# Substitutions in a minibinder against a DUF3011 domain-containing protein

The target was a DUF3011 domain-containing protein from Pseudomonadota.

Target sequence: MKWTIGIAILLASQFAAADYYSSLDDDTCWDARNSGGAPCMVVHNTKWSQYSKGNFIVTYRNSCNNRIYARFCNERKDGSEDCGASGIGAGKTKSWSTSNANGRYSYRSIGVERGSKDWVCSGKVSGWHD

Starting minibinder sequence: SLSPEARAAGEKAYREMLPAYARRNGLPVEQVDMAAFRRYVNDYLPRGQPDGLDDEPFFDQDKVIALALLLRELQ

Backbone model:
Amino acid sequence: MKWTIGIAILLASQFAAADYYSSLDDDTCWDARNSGGAPCMVVHNTKWSQYSKGNFIVTYRNSCNNRIYARFCNERKDGSEDCGASGIGAGKTKSWSTSNANGRYSYRSIGVERGSKDWVCSGKVSGWHD
Amino acid sequence: SLSPEARAAGEKAYREMLPAYARRNGLPVEQVDMAAFRRYVNDYLPRGQPDGLDDEPFFDQDKVIALALLLRELQ
Repeated sequence: MKWTIGIAILLASQFAAADYYSSLDDDTCWDARNSGGAPCMVVHNTKWSQYSKGNFIVTYRNSCNNRIYARFCNERKDGSEDCGASGIGAGKTKSWSTSNANGRYSYRSIGVERGSKDWVCSGKVSGWHD
Repeated sequence: SLSPEARAAGEKAYREMLPAYARRNGLPVEQVDMAAFRRYVNDYLPRGQPDGLDDEPFFDQDKVIALALLLRELQ
């Protein structure tokens, strides 16, 4: 009988990952950077939709080896912002698109995967959001 | 109404996204709830592809926009 404890640990880590996401509220926010000091979150591409006039699309890439958490906003023609937040896996891209846009956008990483845990800054990005 | 180009892009996105959605949910394509799939496509628009399986195909966001427009036209 091998690794009965190992099997239980694997099942517990699936459960712990779900609980971990629900309890992240005490870590500091910071800009994620690779080992060379460059930002993990980079703009891969911007474009206007060919199919929906006035729809602006920004695609971000995570150039790092860990998942990052990102917040991104596109400005609408009336000056309001259409904002979202998402994780971006290592080497992956994520898009954000907004109707009635004016082409202005802003973004920031707001967390990073550390070891087996993910965390997102809470309250530490107050000068960035709200 | 959609242009022929937008319709074609939407139909291509449909052929790619529906099987990927089915696989994510552990369903054969024939058993996919189309109302749930429509909701998934509409939620995809603001957020892009959800974090998930590394082997999922990347979907071009502009083609997903075309699919969402196509699905709205069919309602």

All structures and effects described here were predicted computationally, and none was confirmed by experiment.

## L45K

The starting design served as the first template, the best design so far against which a variant was judged. Its Leu45, in helix 2, had no consistent contact with the target and was replaced by lysine. The L45K variant was predicted to engage the target less strongly than the template did. No reliable binding mode emerged, so the contacts did not explain the loss.

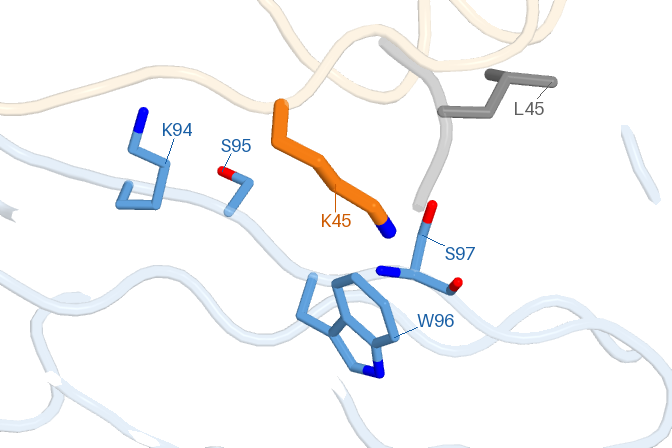
L45K laid onto the template's pose, with the old side chain in gray, the new one in orange and target Lys94, Ser95, Trp96 and Ser97 in blue. Only one of the repeated predictions is pictured each time, with dashes for its possible hydrogen bonds; only those that persist from model to model count as bonds in the text.

## I65L

Binder Ile65, in helix 3, rested against target Ile57. When I65L was introduced into the template, predicted binding was weakened. The binder could no longer be placed with confidence. Since leucine matches isoleucine in size and is similarly hydrophobic, the shape of the side chain probably mattered.

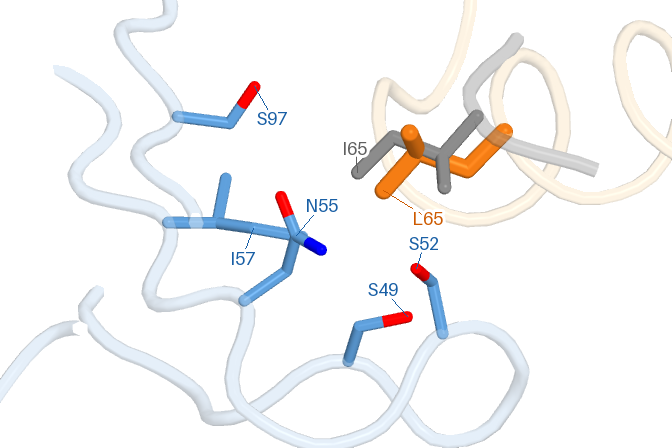
I65L with target Ser49, Ser52, Asn55, Ile57 and Ser97.

## R47Y

Binder Arg47, in helix 2, only grazed target Trp96. The computed outcome of R47Y was no real change in binding, and the template was retained. The tyrosine packed against Trp96, as an aromatic ring readily can, but the binder also shifted on the target, which may have offset any benefit.

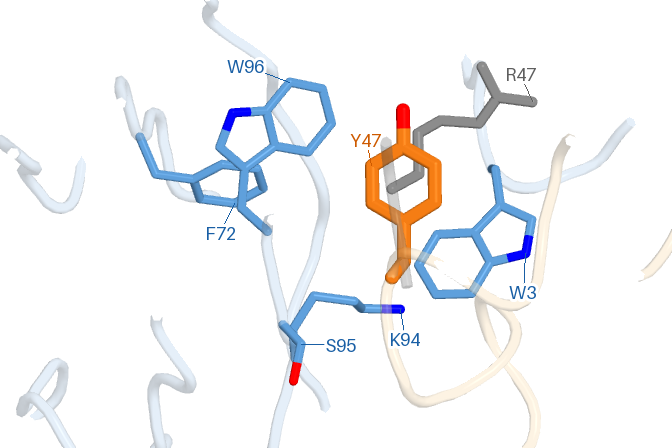
R47Y with target Trp3, Phe72, Lys94, Ser95 and Trp96.

## D62S

Binder Asp62, in helix 3, lay against target Lys47, Ser49, Tyr51 and Ile57. It formed a salt bridge with that lysine and hydrogen bonds to target Ser49 and the Gln50 backbone. D62S was expected to weaken the complex. The variant's placement was uncertain, plausibly because serine lacks both the charge and the reach to maintain this network.

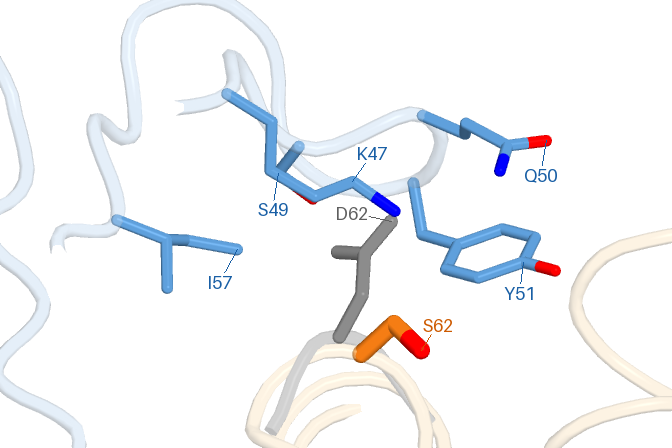
D62S laid onto the template's pose, with target Lys47, Ser49, Gln50, Tyr51 and Ile57.

## L69T

Further along helix 3, binder Leu69 packed against target Tyr51. Next to the template, the L69T variant was predicted to bind worse. It gave no well-defined complex. Threonine is shorter and more polar than leucine, and may have covered the aromatic ring less effectively.

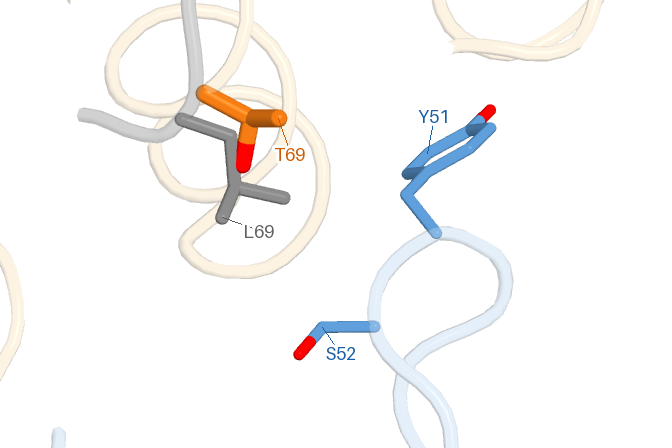
L69T beside target Tyr51 and Ser52.

## L69R

The same binder leucine, in contact with target Tyr51, was next replaced by arginine. In the prediction, the L69R variant engaged the target less strongly than the template did. Its position on the target was again unresolved. Losses with both a short polar residue and a long charged one suggested a preference for a nonpolar side chain here.

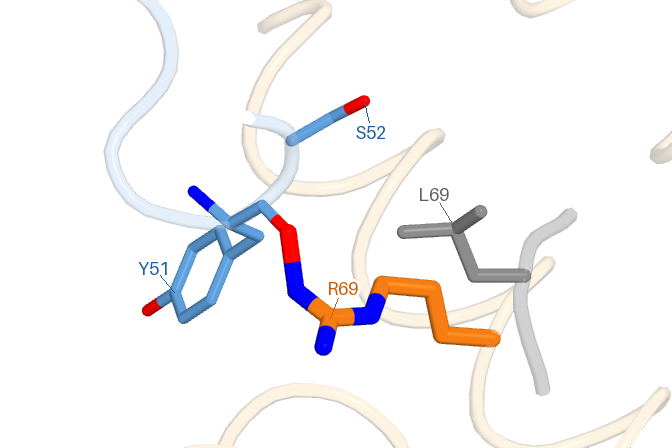
L69R beside target Tyr51 and Ser52.

## P46K

Binder Pro46, in helix 2, sat against target Trp96. When P46K was introduced, modelled binding improved, and this variant became the template. The lysine only brushed Trp96, so its direct contacts did not account for the gain. Removing proline may have relaxed the local backbone, and a positive charge may have suited the nearby target surface.

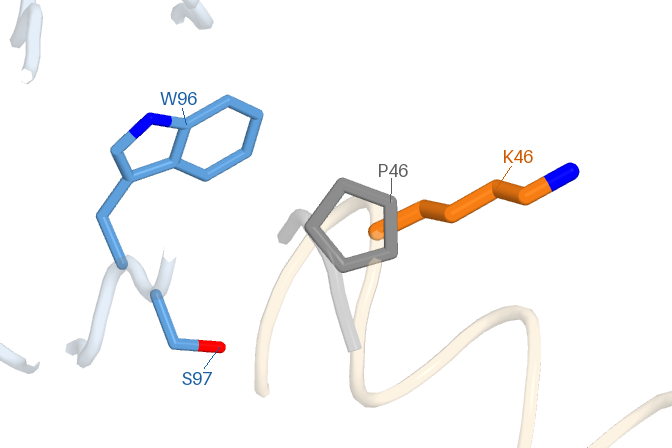
P46K with target Trp96 and Ser97.

## I65T

In the template now carrying P46K, Ile65 still touched target Ile57 and was changed to threonine. The predicted outcome of I65T was a large loss of binding. No dependable arrangement of the two chains was found. Threonine keeps the branching of isoleucine but is smaller and bears a hydroxyl, which suggested that branching could not make up for lost hydrophobic surface.

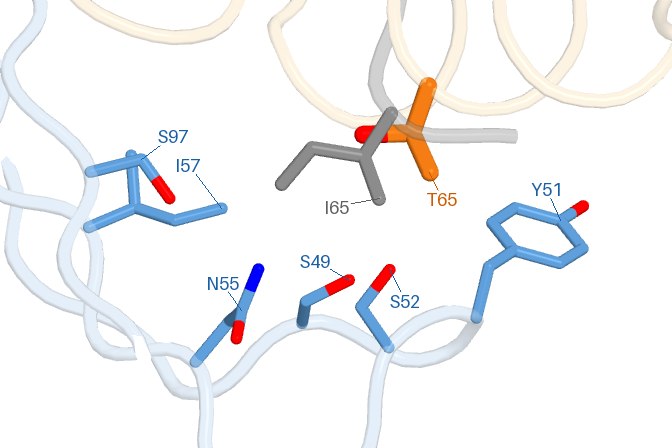
I65T with target Ser49, Tyr51, Ser52, Asn55, Ile57 and Ser97.

## K46L

Binder Lys46, in marginal contact with target Trp96, was replaced by leucine. K46L was expected to weaken the complex greatly. The variant had no trustworthy binding mode. Because leucine, like lysine, is free of proline's backbone constraint, the earlier gain probably depended on something more, such as lysine's charge or length.

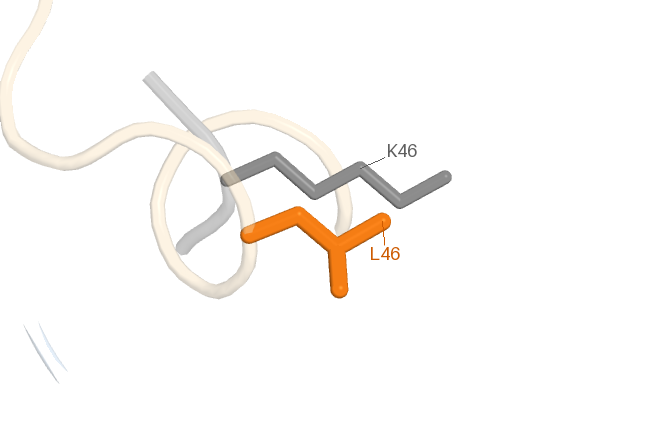
K46L, with no target residue close enough to be drawn.

## D62Q

In this template, Asp62 touched target Lys47, Ser49, Tyr51 and Ile57, with hydrogen bonds to target Ser49 and the Gln50 backbone. Compared with the template, the D62Q variant was predicted to bind far worse. Its docking was uncertain. Glutamine can form hydrogen bonds, but it is neutral and longer, and presumably fitted poorly where a compact carboxylate had been.

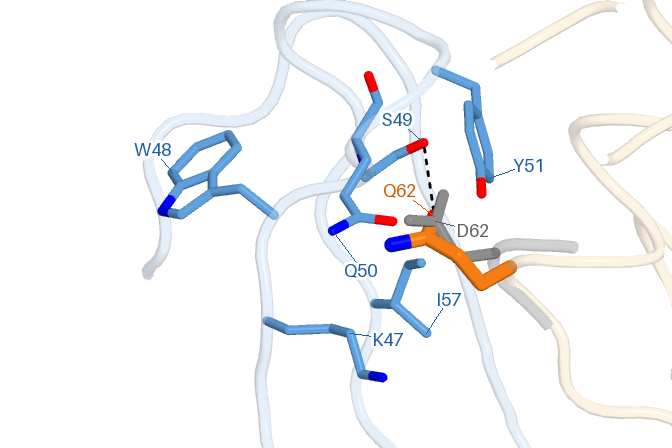
D62Q with target Lys47 through Tyr51 and Ile57.

## K46R

Binder Lys46, with its light touch on target Trp96, was changed to arginine. The K46R variant was computed to engage the target about as strongly as the template did, so lysine was kept. The arginine formed a salt bridge with target Asp82, lay against Trp96 and hydrogen-bonded to the target backbone at Ser97. Binder Arg47 also gained a backbone hydrogen bond to target Lys94. These additions brought no net advantage, but the result was consistent with a preference for a long, positive side chain.

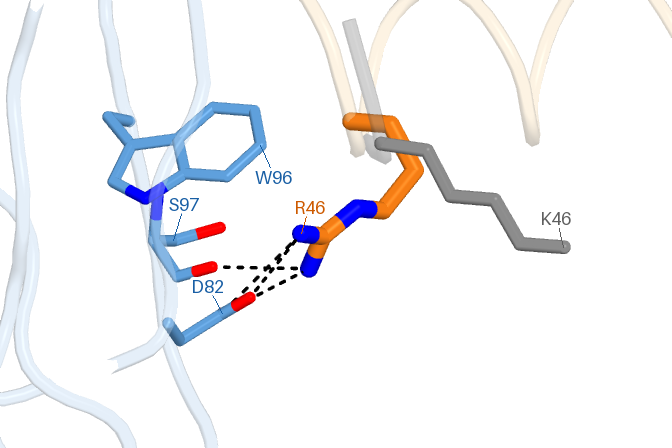
K46R with target Asp82, Trp96 and Ser97.

## D62P

Proline was next substituted for binder Asp62, the hydrogen-bonding partner of target Ser49 and Gln50. When D62P was introduced into the template, predicted binding was severely weakened. The complex could not be modelled reliably. Proline removed the carboxylate and, having no backbone amide hydrogen, may also have disturbed helix 3.

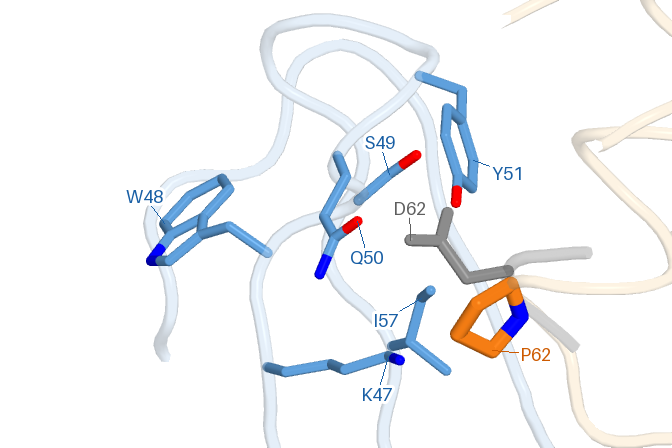
D62P laid onto the template's pose, with target Lys47 through Tyr51 and Ile57.

## I65S

Binder Ile65, which leaned on target Ile57, was reduced to serine. The modelled outcome of I65S was a loss of binding. The serine hydrogen-bonded to target Ser49 but no longer packed against Ile57. Hydrogen bonds from the backbone of binder Gln49 to target Lys94, and from binder Gln61 to target Ser97, also disappeared. The new polar contact apparently could not replace the fit of isoleucine.

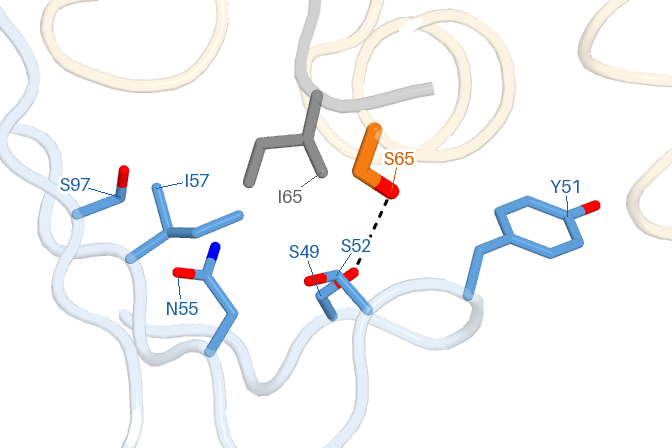
I65S with target Ser49, Tyr51, Ser52, Asn55, Ile57 and Ser97.

## Q61L

Binder Gln61, in helix 3, contacted target Ile57 and Ser95 and hydrogen-bonded to target Ser97. Q61L was expected to weaken the complex. Leucine packed more widely, against target Ile57, Ser95, Trp96 and Ser97, but its side chain could form no hydrogen bond. Beside these serines, a polar amide seemed more useful than added nonpolar contact.

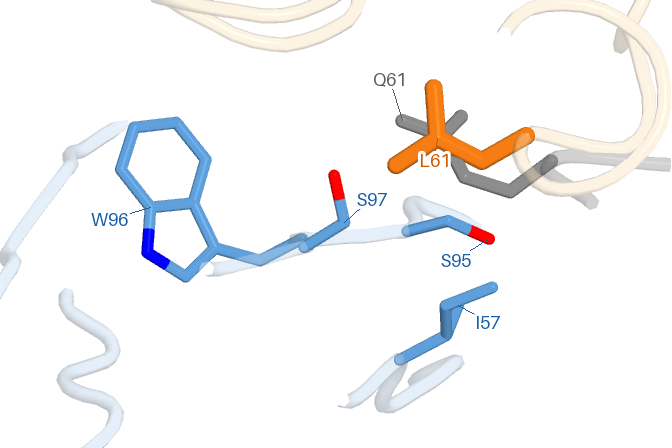
Q61L with target Ile57, Ser95, Trp96 and Ser97.

## L45A

Binder Leu45, which in this template just reached target Ser97, was shortened to alanine. Next to the template, the L45A variant was predicted to bind far better. It became the new template, carrying L45A/P46K.

The alanine backbone hydrogen-bonded to target Ser97. Neighbouring binder Lys46 gained a salt bridge with target Asp82, packing against target Trp96 and a hydrogen bond between its own backbone and that of Ser97. Meanwhile, the binder lost the backbone hydrogen bond from Gln49 to target Lys94, the salt bridge from Asp51 to target Arg67 and the contact of Gln61 with target Ile57. A small side chain probably let helix 2 settle closer to the target strand. That reading also fitted the loss with the long lysine at position 45, although L45K had been made with Pro46 still present.

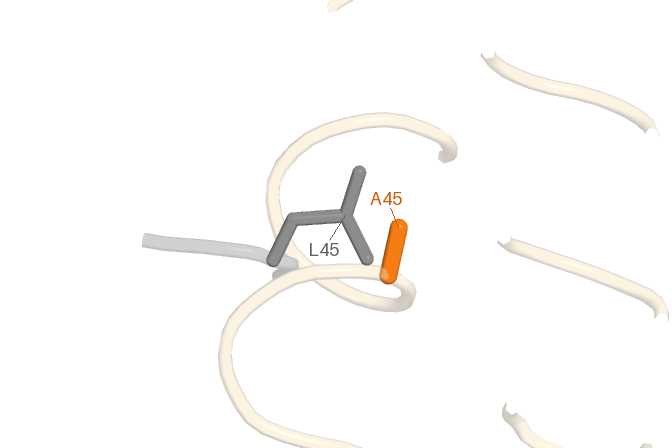
L45A, with no target residue close enough to be drawn.

## D62T

In the L45A/P46K template, Asp62 lay against target Lys47, Ser49 and Tyr51, forming a salt bridge with the lysine and hydrogen bonds to target Ser49 and the Gln50 backbone. The D62T variant was predicted to engage the target far less strongly than the template did. No clear binding mode remained. Like serine, glutamine and proline, threonine is uncharged, which pointed to the carboxylate as the likely requirement.

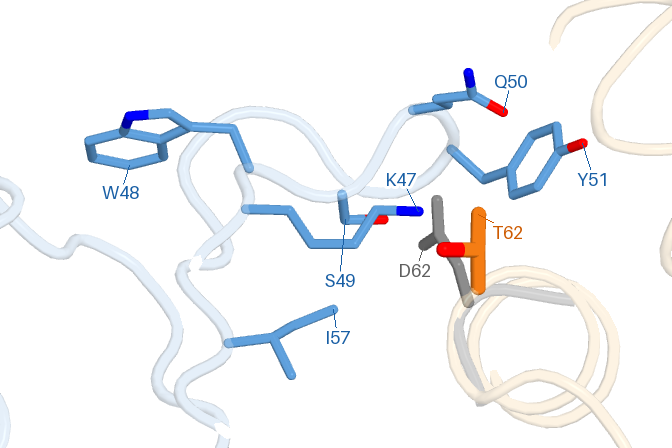
D62T laid onto the template's pose, with target Lys47 through Tyr51 and Ile57.

## K46L revisited

Binder Lys46 now formed a salt bridge with target Asp82, packed against target Trp96 and Ser97, and was hydrogen-bonded to the latter. When K46L was introduced into this template, computed binding was greatly weakened. Leucine kept only the main-chain hydrogen bond with Ser97.

The backbone bonds from binder Ala45 to target Ser97 and from binder Arg47 to target Ser95 were lost, as was the salt bridge from binder Asp51 to target Lys94. Instead, the backbones of binder Arg47 and Gln49 bonded to target Lys94, and Asp51 bonded to the backbone of target Gly87. The long, charged side chain thus appeared to help hold this whole segment in its more favorable position.

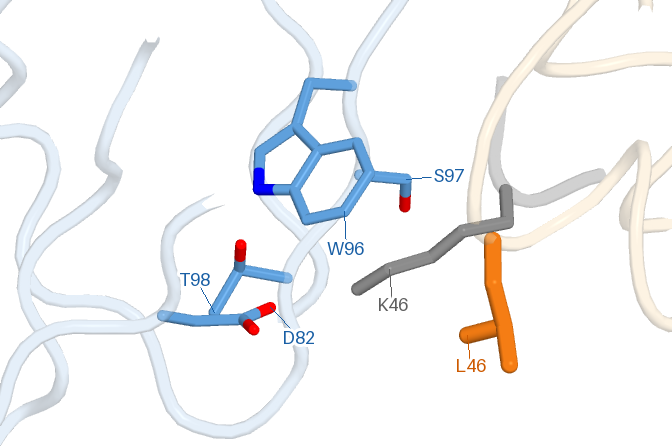
K46L with target Asp82, Trp96, Ser97 and Thr98.

## F58P

Binder Phe58 lay in a loop and made no persistent contact with the target. The predicted outcome of F58P was essentially unchanged binding, and the substitution was not carried forward. Proline likewise found no regular partner, although binder Asp51 regained its salt bridge with target Arg67. The position probably tolerated the change because it contributed little to the interface.

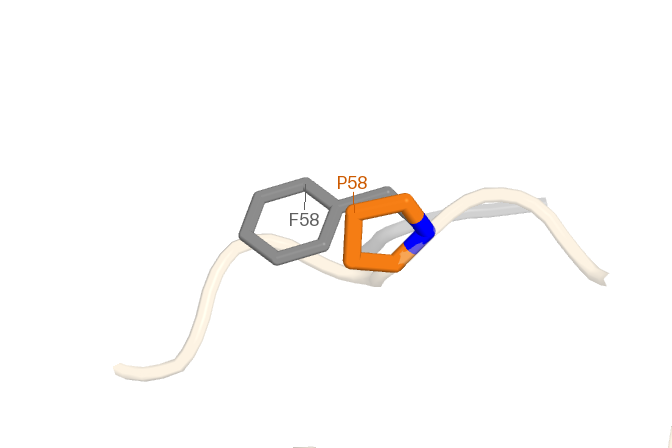
F58P, with no target residue close enough to be drawn.

## The final design and the target's preferences

The best design overall was L45A/P46K, which was predicted to bind far better than the starting design and had a confidently modelled interface.

Final minibinder sequence: SLSPEARAAGEKAYREMLPAYARRNGLPVEQVDMAAFRRYVNDYAKRGQPDGLDDEPFFDQDKVIALALLLRELQ

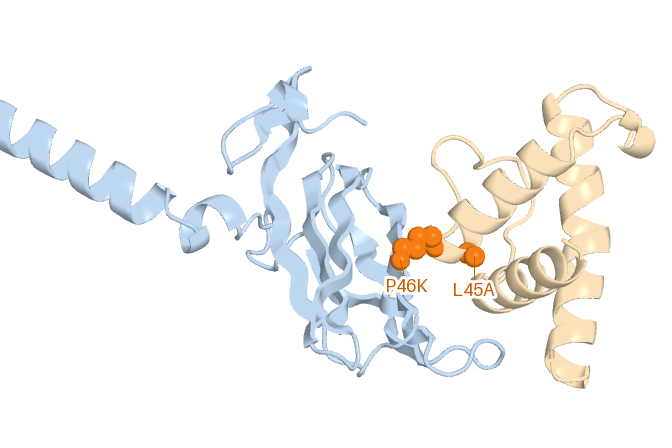
The final complex, with the target in pale blue, the binder in pale orange and the side chains changed by L45A/P46K as orange spheres.

The predictions favored a binder that held two regions of the target. At the strand containing target Ser95, Trp96 and Ser97, binder residues 45 to 47 supplied backbone hydrogen bonds. This arrangement was best served by a small alanine at position 45 and a long, positive side chain at position 46, within reach of target Asp82. Arginine matched lysine there, although it was examined only alongside Leu45. Binder Asp51 and Asp54 added salt bridges to target Lys94 and Lys92, respectively, but neither was varied.

At the region around target Lys47 to Ser52 and Ile57, the predictions favored aspartate at binder position 62 for its salt bridge and hydrogen bonds, and isoleucine at 65 against target Ile57. They also favored a nonpolar leucine at 69, which touched target Tyr51 at the start and Ser52 in the final complex, and a hydrogen-bonding glutamine at 61, which finally paired with target Ser95. Binder Ala6, Ala9, Lys63 and Ala66 surrounded target Tyr51, though their preferences went untested.

On this computed evidence, the choices to avoid were a long side chain at binder position 45, leucine or proline at 46, leucine at 61, loss of the carboxylate at 62, a reshaped or polar residue at 65, and a polar or charged one at 69.